# Fitting a helical minibinder to an archaeal DNA lyase

A protein surface that mixes greasy side chains with charged ones poses an awkward chemical problem: a binder has to cover the hydrocarbon without cutting the charges off from water or a partner. The surface here belonged to a DNA-(apurinic or apyrimidinic site) lyase from Candidatus Nanohaloarchaea, and the binder was a 64-residue helical miniprotein. All structures and binding effects below came from computational prediction, not laboratory measurement.

Target sequence: MSQPTFSDAEKGLKINQRIKPDDLEKTRDWFVENIKGLGMKGGSHFLRNIGYGNRFAILSSHTVSVLHELDVLKFSEPPKNRKEYLEAEKKVQAFSDEIGIGIQALDLILWSYRTEKVFK

Starting binder: QNRERLELFKRILRGVLRRLERLGDDSPVTRATIAMSRRALETDNIEAVKEAIRMVANALMRNQ

This is the structural model for those sequences.
């Protein structure tokens, strides 16, 4: 399988060929399955960095901890596998829909909430 | 139940509002967003609080 360490020009061409804008979940799955060392969080972060991230939650330990504090997630630790990642991501999406914002804006909200909170 | 949800959204709004205030953006749109958010925090209207969150989030995204 291809690795992300190819030359920049070659990686750019191969990555673009594998991005399917009409099915970003399958696109993420392909990268996770075919790039050694890439997990669901890494794949989500990668796609966000190249402009396709508005559909994916990036479930870092800090983000999960905040979401648990807000009763959005029942777990305080990051998802262990794909099934748990997808389940958590659905809850995050439902929360963003309830507010009426996209997931990227929600990440900003969670970051802002955490940095302005007084620890108890 | 609904009171607990309201307080959750108010805590979120306070956090994001403080960040918007710290940006120091003196535009009329940002000043109006801050004023609306402060008024929303004085109410028991959960939908007003959610709308304020949306407005503050949009303002923060524009300043990135």
């Amino acid at each position: 399988m291809s690795q992300p360490t190819f030359s920049d020009a070659e990686k750019g061409l191969k990555i673009n060929q594998r991005i399917k804008p009409d099915d970003l979940e399958k696109t993420r799955d392909w990268f996770v399955e075919n790039i050694k060392g890439l997990g669901m969080k890494g794949g989500s972060h990668f796609l966000r960095n190249i402009g396709y991230g508005n559909r994916f939650a990036i479930l870092s330990s800090h983000t999960v901890s905040v979401l648990h504090e807000l009763d959005v997630l029942k777990f305080s630790e990051p998802p262990k596998n794909r099934k748990e990642y997808l389940e958590a991501e659905k809850k995050v999406q439902a929360f963003s829909d309830e507010i009426g914002i996209g997931i990227q804006a929600l990440d900003l909200i969670l970051w802002s909430y955490r940095t302005e909170k007084v620890f108890k | 139940q609904n009171r607990e949800r309201l307080e959750l959204f108010k805590r979120i709004l306070r956090g994001v509002l403080r960040r918007l205030e710290r940006l120091g953006d003196d535009s009329p749109v940002t000043r109006a967003t801050i004023a609306m958010s402060r008024r929303a925090l004085e109410t028991d209207n959960i939908e007003a609080v959610k709308e304020a969150i949306r407005m503050v989030a949009n303002a923060l995204m524009r300043n990135q």

The binder's first and third helices faced target helices and loops spanning Glu69 to Val72 and Phe95 to Lys120, so residues numbered above 64 are always the target's. Each round mutated the best design so far, called the parent, and was compared with it.

Round 1. The binder received leucine in place of Phe9, glutamine for Arg19, alanine for Arg22 and tyrosine for Arg54. Phe9 had rested against target Phe95, Glu98 and Ile99, Arg19 had hydrogen-bonded to Ser112, and Arg22 had formed a salt bridge with Glu116. Arg54 had hydrogen-bonded to the Ile99 backbone while lying along Ile99, Gly100 and Ile101. The set was predicted to be strongly deleterious. No reliable complex emerged, and no single mutation could be blamed.

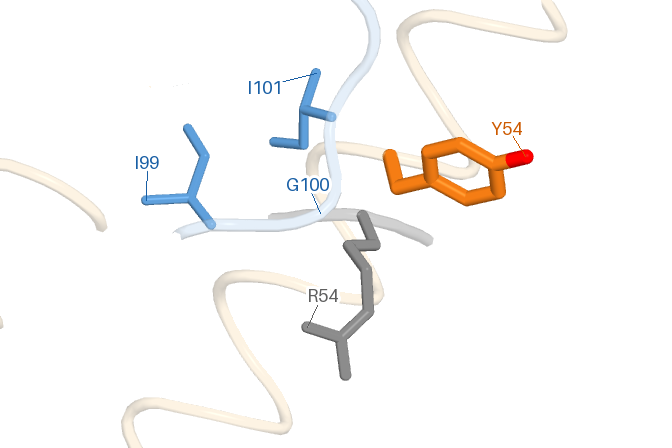
Tyrosine in place of binder Arg54 near Ile99, Gly100 and Ile101, with the old side chain gray, the new one orange and target residues blue. These views use one predicted model apiece and draw its polar contacts as dashes; the text goes by what most predictions agree on, which may be fewer bonds.

Round 2. Isoleucine replaced Arg5, the salt-bridge partner of target Glu98. Tyrosine replaced Val16, which had touched Ile109 and Ser112, and proline replaced Arg54. The prediction was again strongly deleterious, with no dependable pose. Proline disrupts helices, but the bulky tyrosine or the lost charge pair could also have contributed.

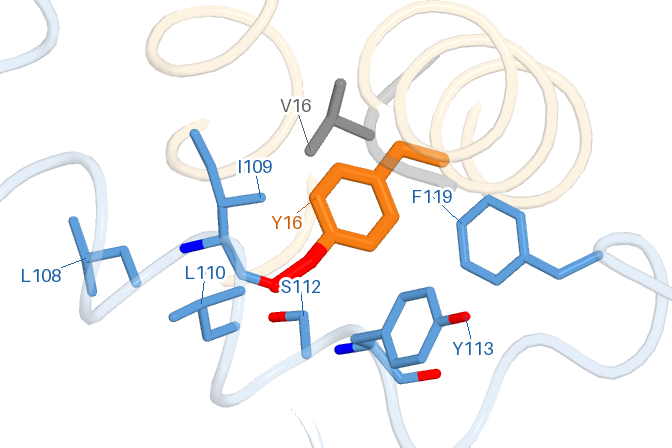
Tyrosine in place of binder Val16, near target Ile109, Ser112 and Tyr113.

Round 3. The sole mutation was glutamine in place of Arg54, the residue bonded to the target's Ile99 backbone. This was predicted to be strongly deleterious, leaving the binder's placement uncertain. Glutamine can donate hydrogen bonds too, so arginine's reach or positive charge probably mattered.

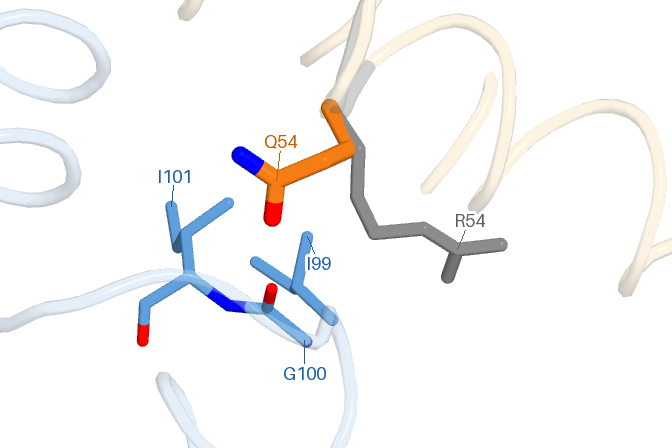
Glutamine in place of binder Arg54, overlaid on the parent's pose beside target Ile99, Gly100 and Ile101.

Round 4. Aspartate replaced Gly15, which had grazed target Ser112 and Glu116, and alanine replaced Leu60, which had leaned on Leu108. Threonine went in for Val16, beside Ile109, and leucine for Arg54, beside Ile99. Together they were predicted to be strongly deleterious, and the model found no convincing pose. Losing Arg54 may have sufficed, though an aspartate near Glu116 also risked repulsion.

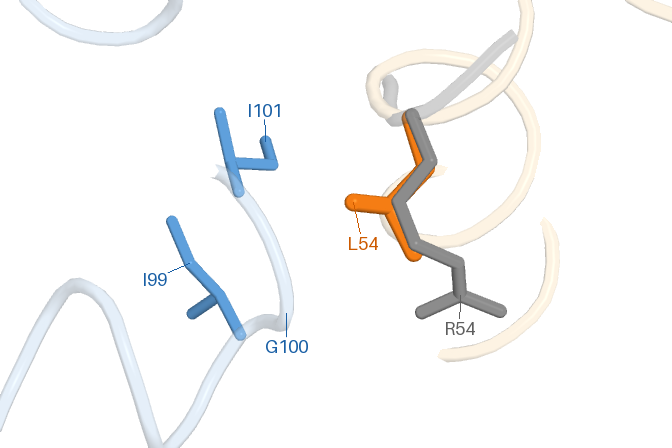
Leucine in place of binder Arg54, near target Ile99, Gly100 and Ile101.

Round 5. Leucine in place of Phe9 was tried alone, at the position covering target Phe95, Glu98 and Ile99. The mutation was predicted to be beneficial, and this design became the parent. Leu9 lay against Phe95, while binder Arg19 gained contact with Glu116. A smaller hydrophobic side chain may have let the first helix settle more comfortably.

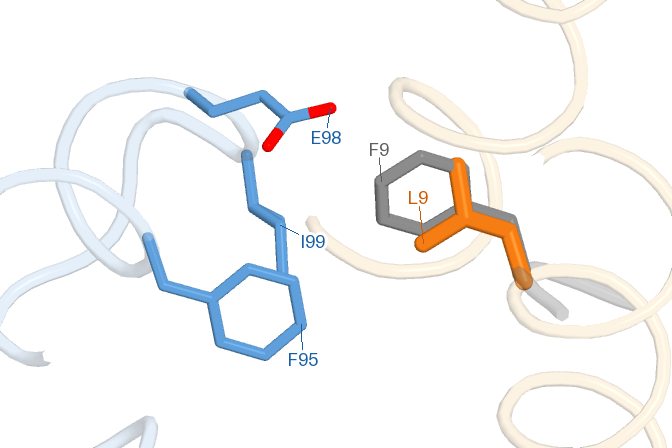
Leucine in place of binder Phe9, near target Phe95, Glu98 and Ile99.

Round 6. Arginine replaced Leu8, which had touched target Leu70, and alanine replaced Arg19, by then against Trp111, Ser112 and Glu116. Alanine for Thr30 and leucine for Val56 altered positions without lasting target contact. The combination was predicted to be beneficial and was carried forward. Arg8 hydrogen-bonded to the Leu70 backbone, formed a salt bridge with Asp71 and lay against Leu70 and Phe95. Ala19 sat against Glu116 and Lys117, Leu56 brushed Ile109, and Ala30 remained out of contact. Binder Val16 also reached Tyr113, and Leu23 reached Val118 and Phe119. Shortening residue 19 perhaps let the helix approach, but the credit could not be divided.

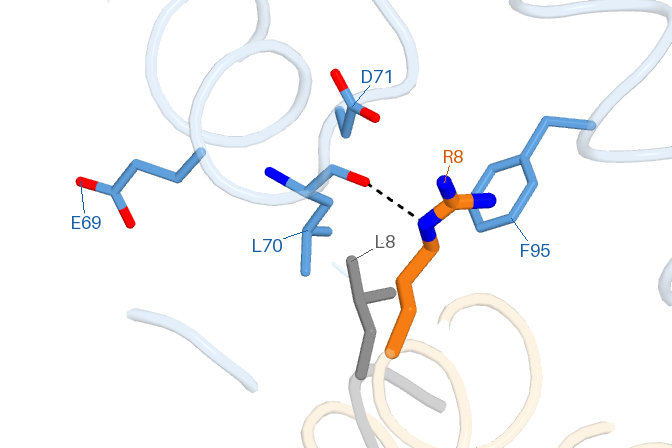
Arginine in place of binder Leu8, near target Leu70, Asp71 and Phe95.

Round 7. Alanine went in place of Val16, which had nestled against target Ile109, Ser112 and Tyr113. The change was predicted to be deleterious. Ala16 only skimmed Ile109, and the Arg8 salt bridge disappeared, as did contacts from Ala19 to Lys117 and Leu23 to Val118. Valine's branched side chain apparently filled a space that steadied the whole helix.

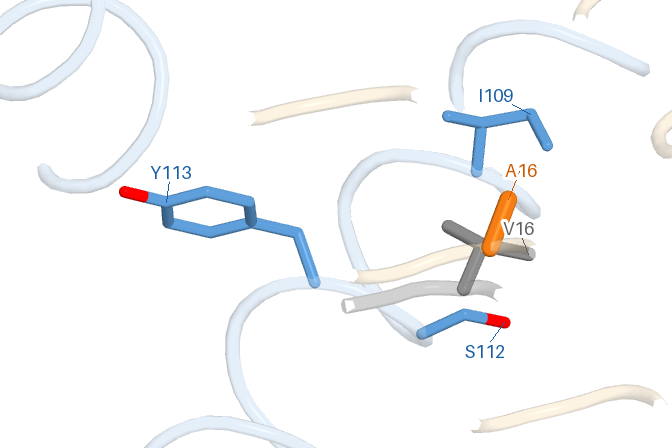
Alanine in place of binder Val16, near target Ile109, Ser112 and Tyr113.

Round 8. Glutamine took the place of Leu9, which in this parent touched target Phe95 and Ile99. A strongly deleterious effect was predicted, with no trustworthy pose. The two side chains are similar in size, so the likely cost was putting a polar amide against hydrocarbon.

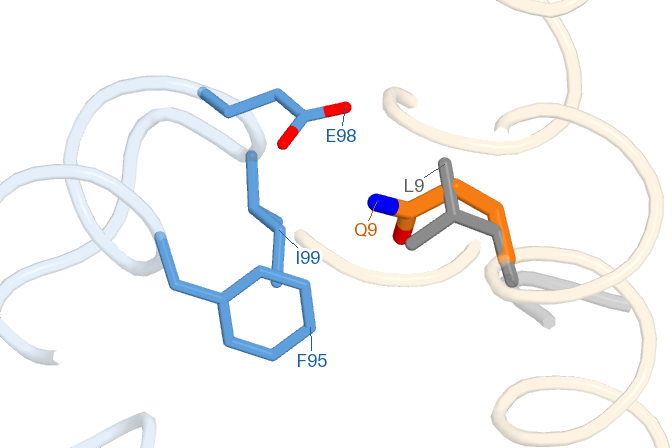
Glutamine in place of binder Leu9, near target Phe95, Glu98 and Ile99.

Round 9. Glutamate replaced Leu9, next to target Phe95 and Ile99, and glutamine replaced Leu20, at the fringe of Val118. Isoleucine replaced Arg22, the partner of Glu116, and leucine replaced Arg54, the partner of Ile99. This group was predicted to be strongly deleterious and yielded no credible complex. It combined two probable liabilities, polarity at position 9 and the removal of Arg54.

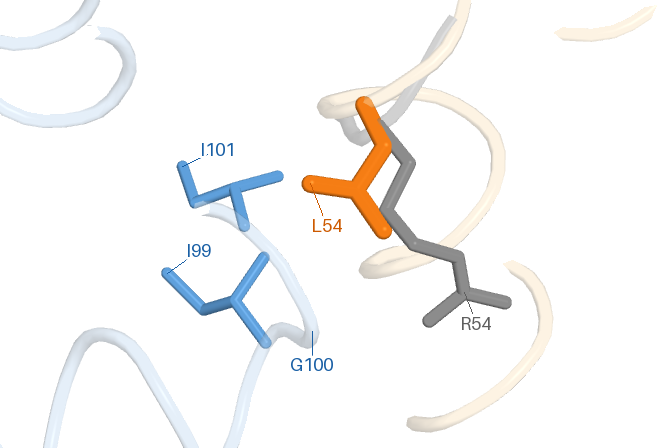
Leucine in place of binder Arg54, overlaid on the parent's pose beside target Ile99, Gly100 and Ile101.

Round 10. The mutations were histidine in place of Arg5, which had paired with target Glu98, isoleucine for Leu20, near Val118, and leucine for Ala57, which had fitted against Ile101 and Ile109. They were predicted to be strongly deleterious, and the binder could not be placed reliably. Crowding at position 57 was one plausible cause, and loss of the Arg5 salt bridge another.

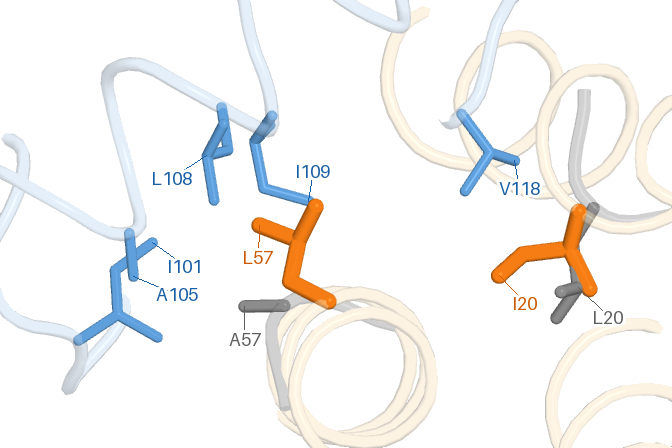
Leucine for binder Ala57 and isoleucine for Leu20, overlaid on the parent's pose near target Ile101, Ile109 and Val118.

Round 11. Glycine replaced Ala19, against target Glu116 and Lys117, and methionine replaced Ile53, against Ile99 and Ile109. Phenylalanine replaced Leu56, at the edge of Ile109, and glutamine replaced Asn63, against Phe119. The predicted effect was deleterious. Gly19 made only faint contacts, Met53 kept Ile99 but lost Ile109, and the Arg8 salt bridge went missing. Phe56 and Gln63 behaved like their predecessors. Thinner packing, along with glycine's weak preference for helices, could have been responsible.

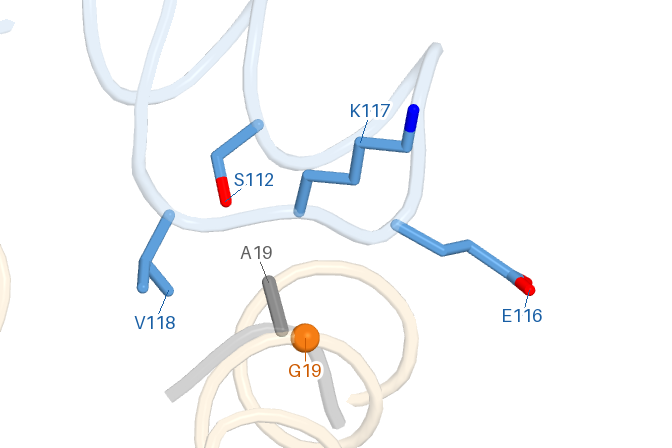
Glycine in place of binder Ala19, near target Glu116, Lys117 and Val118.

Round 12. Isoleucine replaced Arg11, which had lightly touched target Glu69, Leu70 and Tyr113. Glycine again replaced Ala19 beside Glu116 and Lys117, leucine replaced the salt-bridging Arg22, and methionine replaced Leu23 on Val118 and Phe119. The whole was predicted to be strongly deleterious. Ile11 settled onto Leu70 and Tyr113 and Met23 kept both neighbours, but Gly19 and Leu22 scarcely reached the target. Binder Val16 lost Ser112 and Ile53 lost Ile109, suggesting that a local gain came with a looser fit overall.

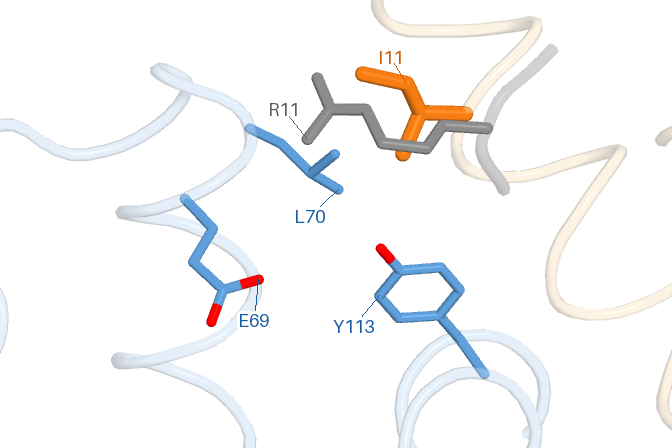
Isoleucine in place of binder Arg11, near target Glu69, Leu70 and Tyr113.

Round 13. Phenylalanine went in place of Val16, amid target Ile109, Ser112 and Tyr113. It was predicted to be strongly deleterious, without a well-defined pose. A space that alanine seemed to underfill was probably too small for an aromatic ring.

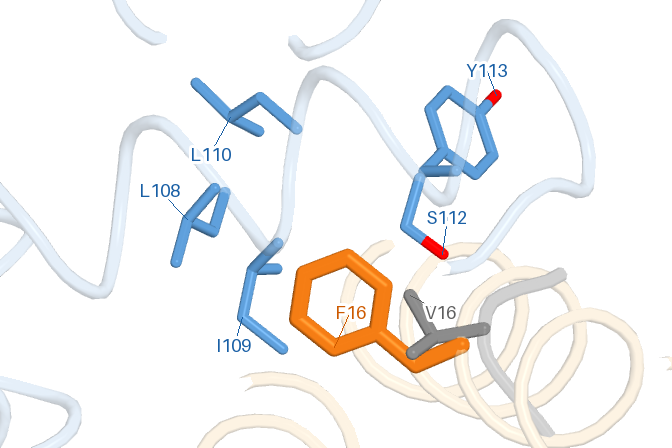
Phenylalanine in place of binder Val16, overlaid on the parent's pose near target Ile109, Ser112 and Tyr113.

Round 14. Phenylalanine replaced Leu60, which had come to touch target Leu108, Ile109 and Val118. The swap was predicted to be neutral, so the parent stayed. Phe60 kept Leu108 and Val118 and traded Ile109 for Ser112, while Ile53 lost Ile109 and Arg8 lost its salt bridge. There seemed to be room for a ring here, but no net reward.

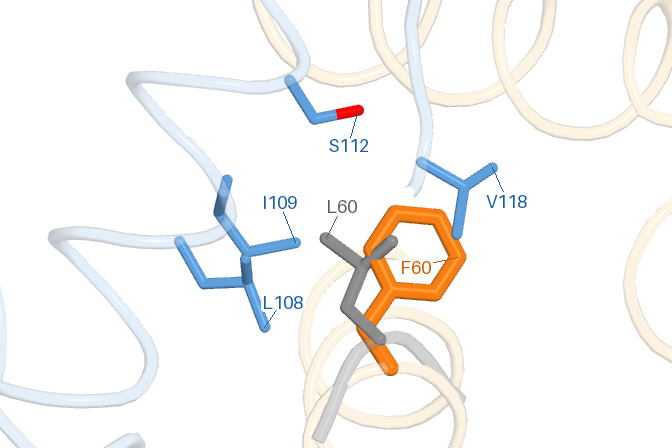
Phenylalanine in place of binder Leu60, near target Leu108, Ile109, Ser112 and Val118.

Round 15. Serine was put in place of Arg54, which still lay along target Ile99, Gly100 and Ile101. The result was predicted to be strongly deleterious. Ser54 just brushed Gly100 and Ile101 and made no hydrogen bond to Ile99. It was presumably too short to supply either arginine's packing or its polar tip.

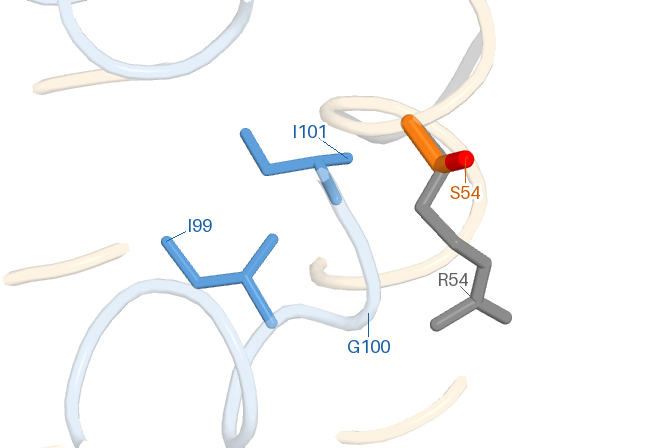
Serine in place of binder Arg54, near target Ile99, Gly100 and Ile101.

Round 16. Glycine replaced Arg22, the partner of target Glu116. Phenylalanine replaced Leu23 on Val118 and Phe119, and leucine replaced Ile53 on Ile99 and Ile109. The trio was predicted to be neutral and was not kept. Gly22 lost touch with the target, Phe23 retained both contacts, and Leu53 held only Ile99. The Arg22 salt bridge therefore looked dispensable, unless another mutation had compensated.

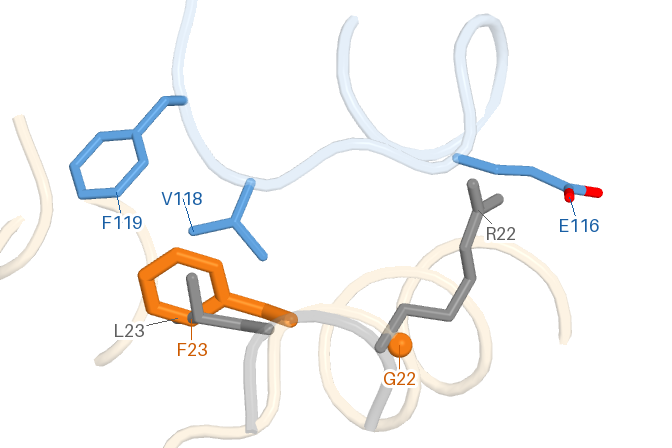
Phenylalanine for binder Leu23 and glycine for Arg22, near target Glu116, Val118 and Phe119.

Round 17. Glutamate took the place of Val16, against target Ile109, Ser112 and Tyr113. The model predicted a strongly deleterious effect and offered no firm pose. Burying a carboxylate in this tight, largely nonpolar spot would likely have stripped away its water without providing a countercharge.

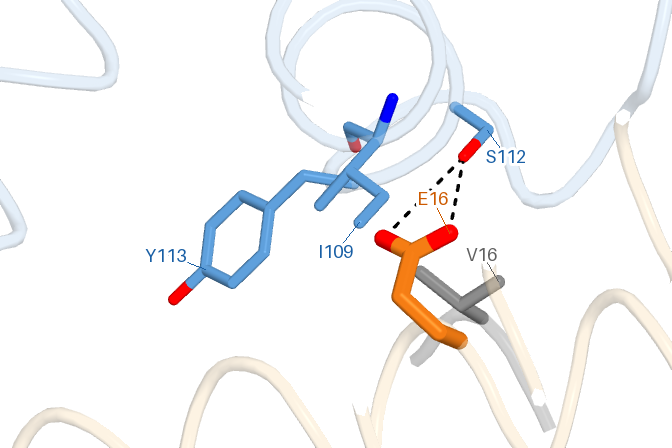
Glutamate in place of binder Val16, near target Ile109, Ser112 and Tyr113.

Round 18. Serine replaced Gln1 and tyrosine replaced Asn2, neither of which had consistently touched the target, while valine replaced Leu23 on target Val118 and Phe119. These mutations were predicted to be beneficial, giving a new parent. Val23 kept the same neighbours, Ser1 and Tyr2 stayed clear, and Arg8 lost its salt bridge to Asp71. The contacts did not explain the gain.

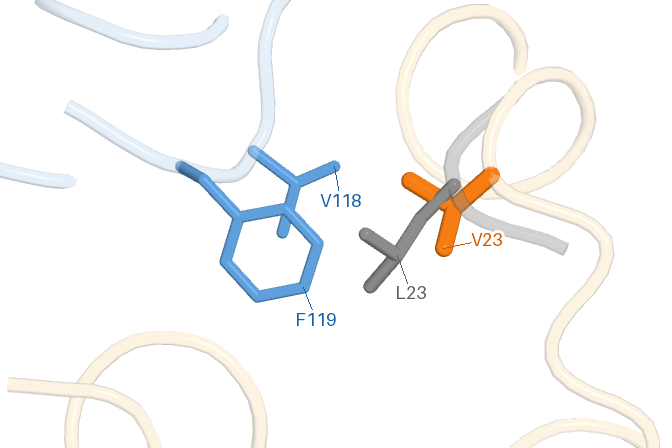
Valine in place of binder Leu23, near target Val118 and Phe119.

Round 19. Methionine replaced Leu9 on target Phe95 and Ile99, glutamate replaced Arg54 at the Ile99 backbone, and histidine replaced Gln64 on Leu108. The set was predicted to be strongly deleterious, with no reliable complex. Glutamate was the leading suspect, since a carboxylate cannot donate a hydrogen bond to a backbone carbonyl, though it was not tested alone.

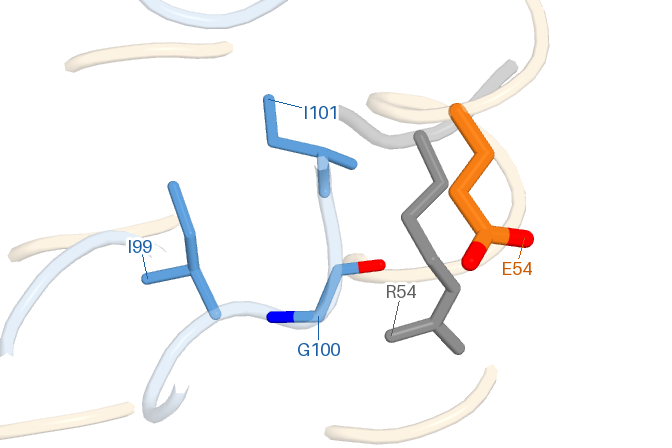
Glutamate in place of binder Arg54, near target Ile99, Gly100 and Ile101.

The best design overall came from round 18 and carried the mutations of rounds 5, 6 and 18. Its predicted binding was far better than the starting binder's, and its interface was modelled with confidence.

Final binder: SYRERLERLKRILRGVLRALERVGDDSPVARATIAMSRRALETDNIEAVKEAIRMLANALMRNQ

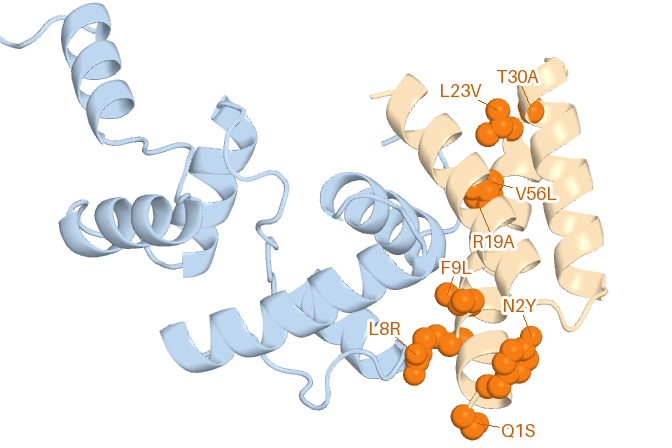
The final complex, with the target pale blue, the binder pale orange and side chains that differ from the start as orange spheres.

For this target, the predictions favored a closely fitted hydrophobic centre, led by binder positions 9 and 16. Position 9 did best with leucine against target Phe95 and Ile99, and position 16 with valine against Ile109, Ser112 and Tyr113. Binder Ile12, Ile53, Ala57 and Leu60 extended this surface, with phenylalanine tolerated at 60, while a hydrophobic residue at 23 covered target Val118 and Phe119.

The clearest polar preference was binder Arg54, lying along target Ile99 to Ile101 and hydrogen-bonding to the backbone. Every variant lacking it was predicted to be much worse. Binder Arg8 and Ala19 arrived in a favorable group, although their individual worth remained unknown. Arginines at 5, 18 and 22 paired with target Glu98 and Glu116, but not every salt bridge seemed necessary: the final design did without the one to Asp71.

The predictions argued against replacing Arg54, putting polar groups at position 9, and making position 16 smaller, aromatic or acidic. More tentatively, because these changes came only in combinations, they disfavored glycine at 19 and extra bulk at 57.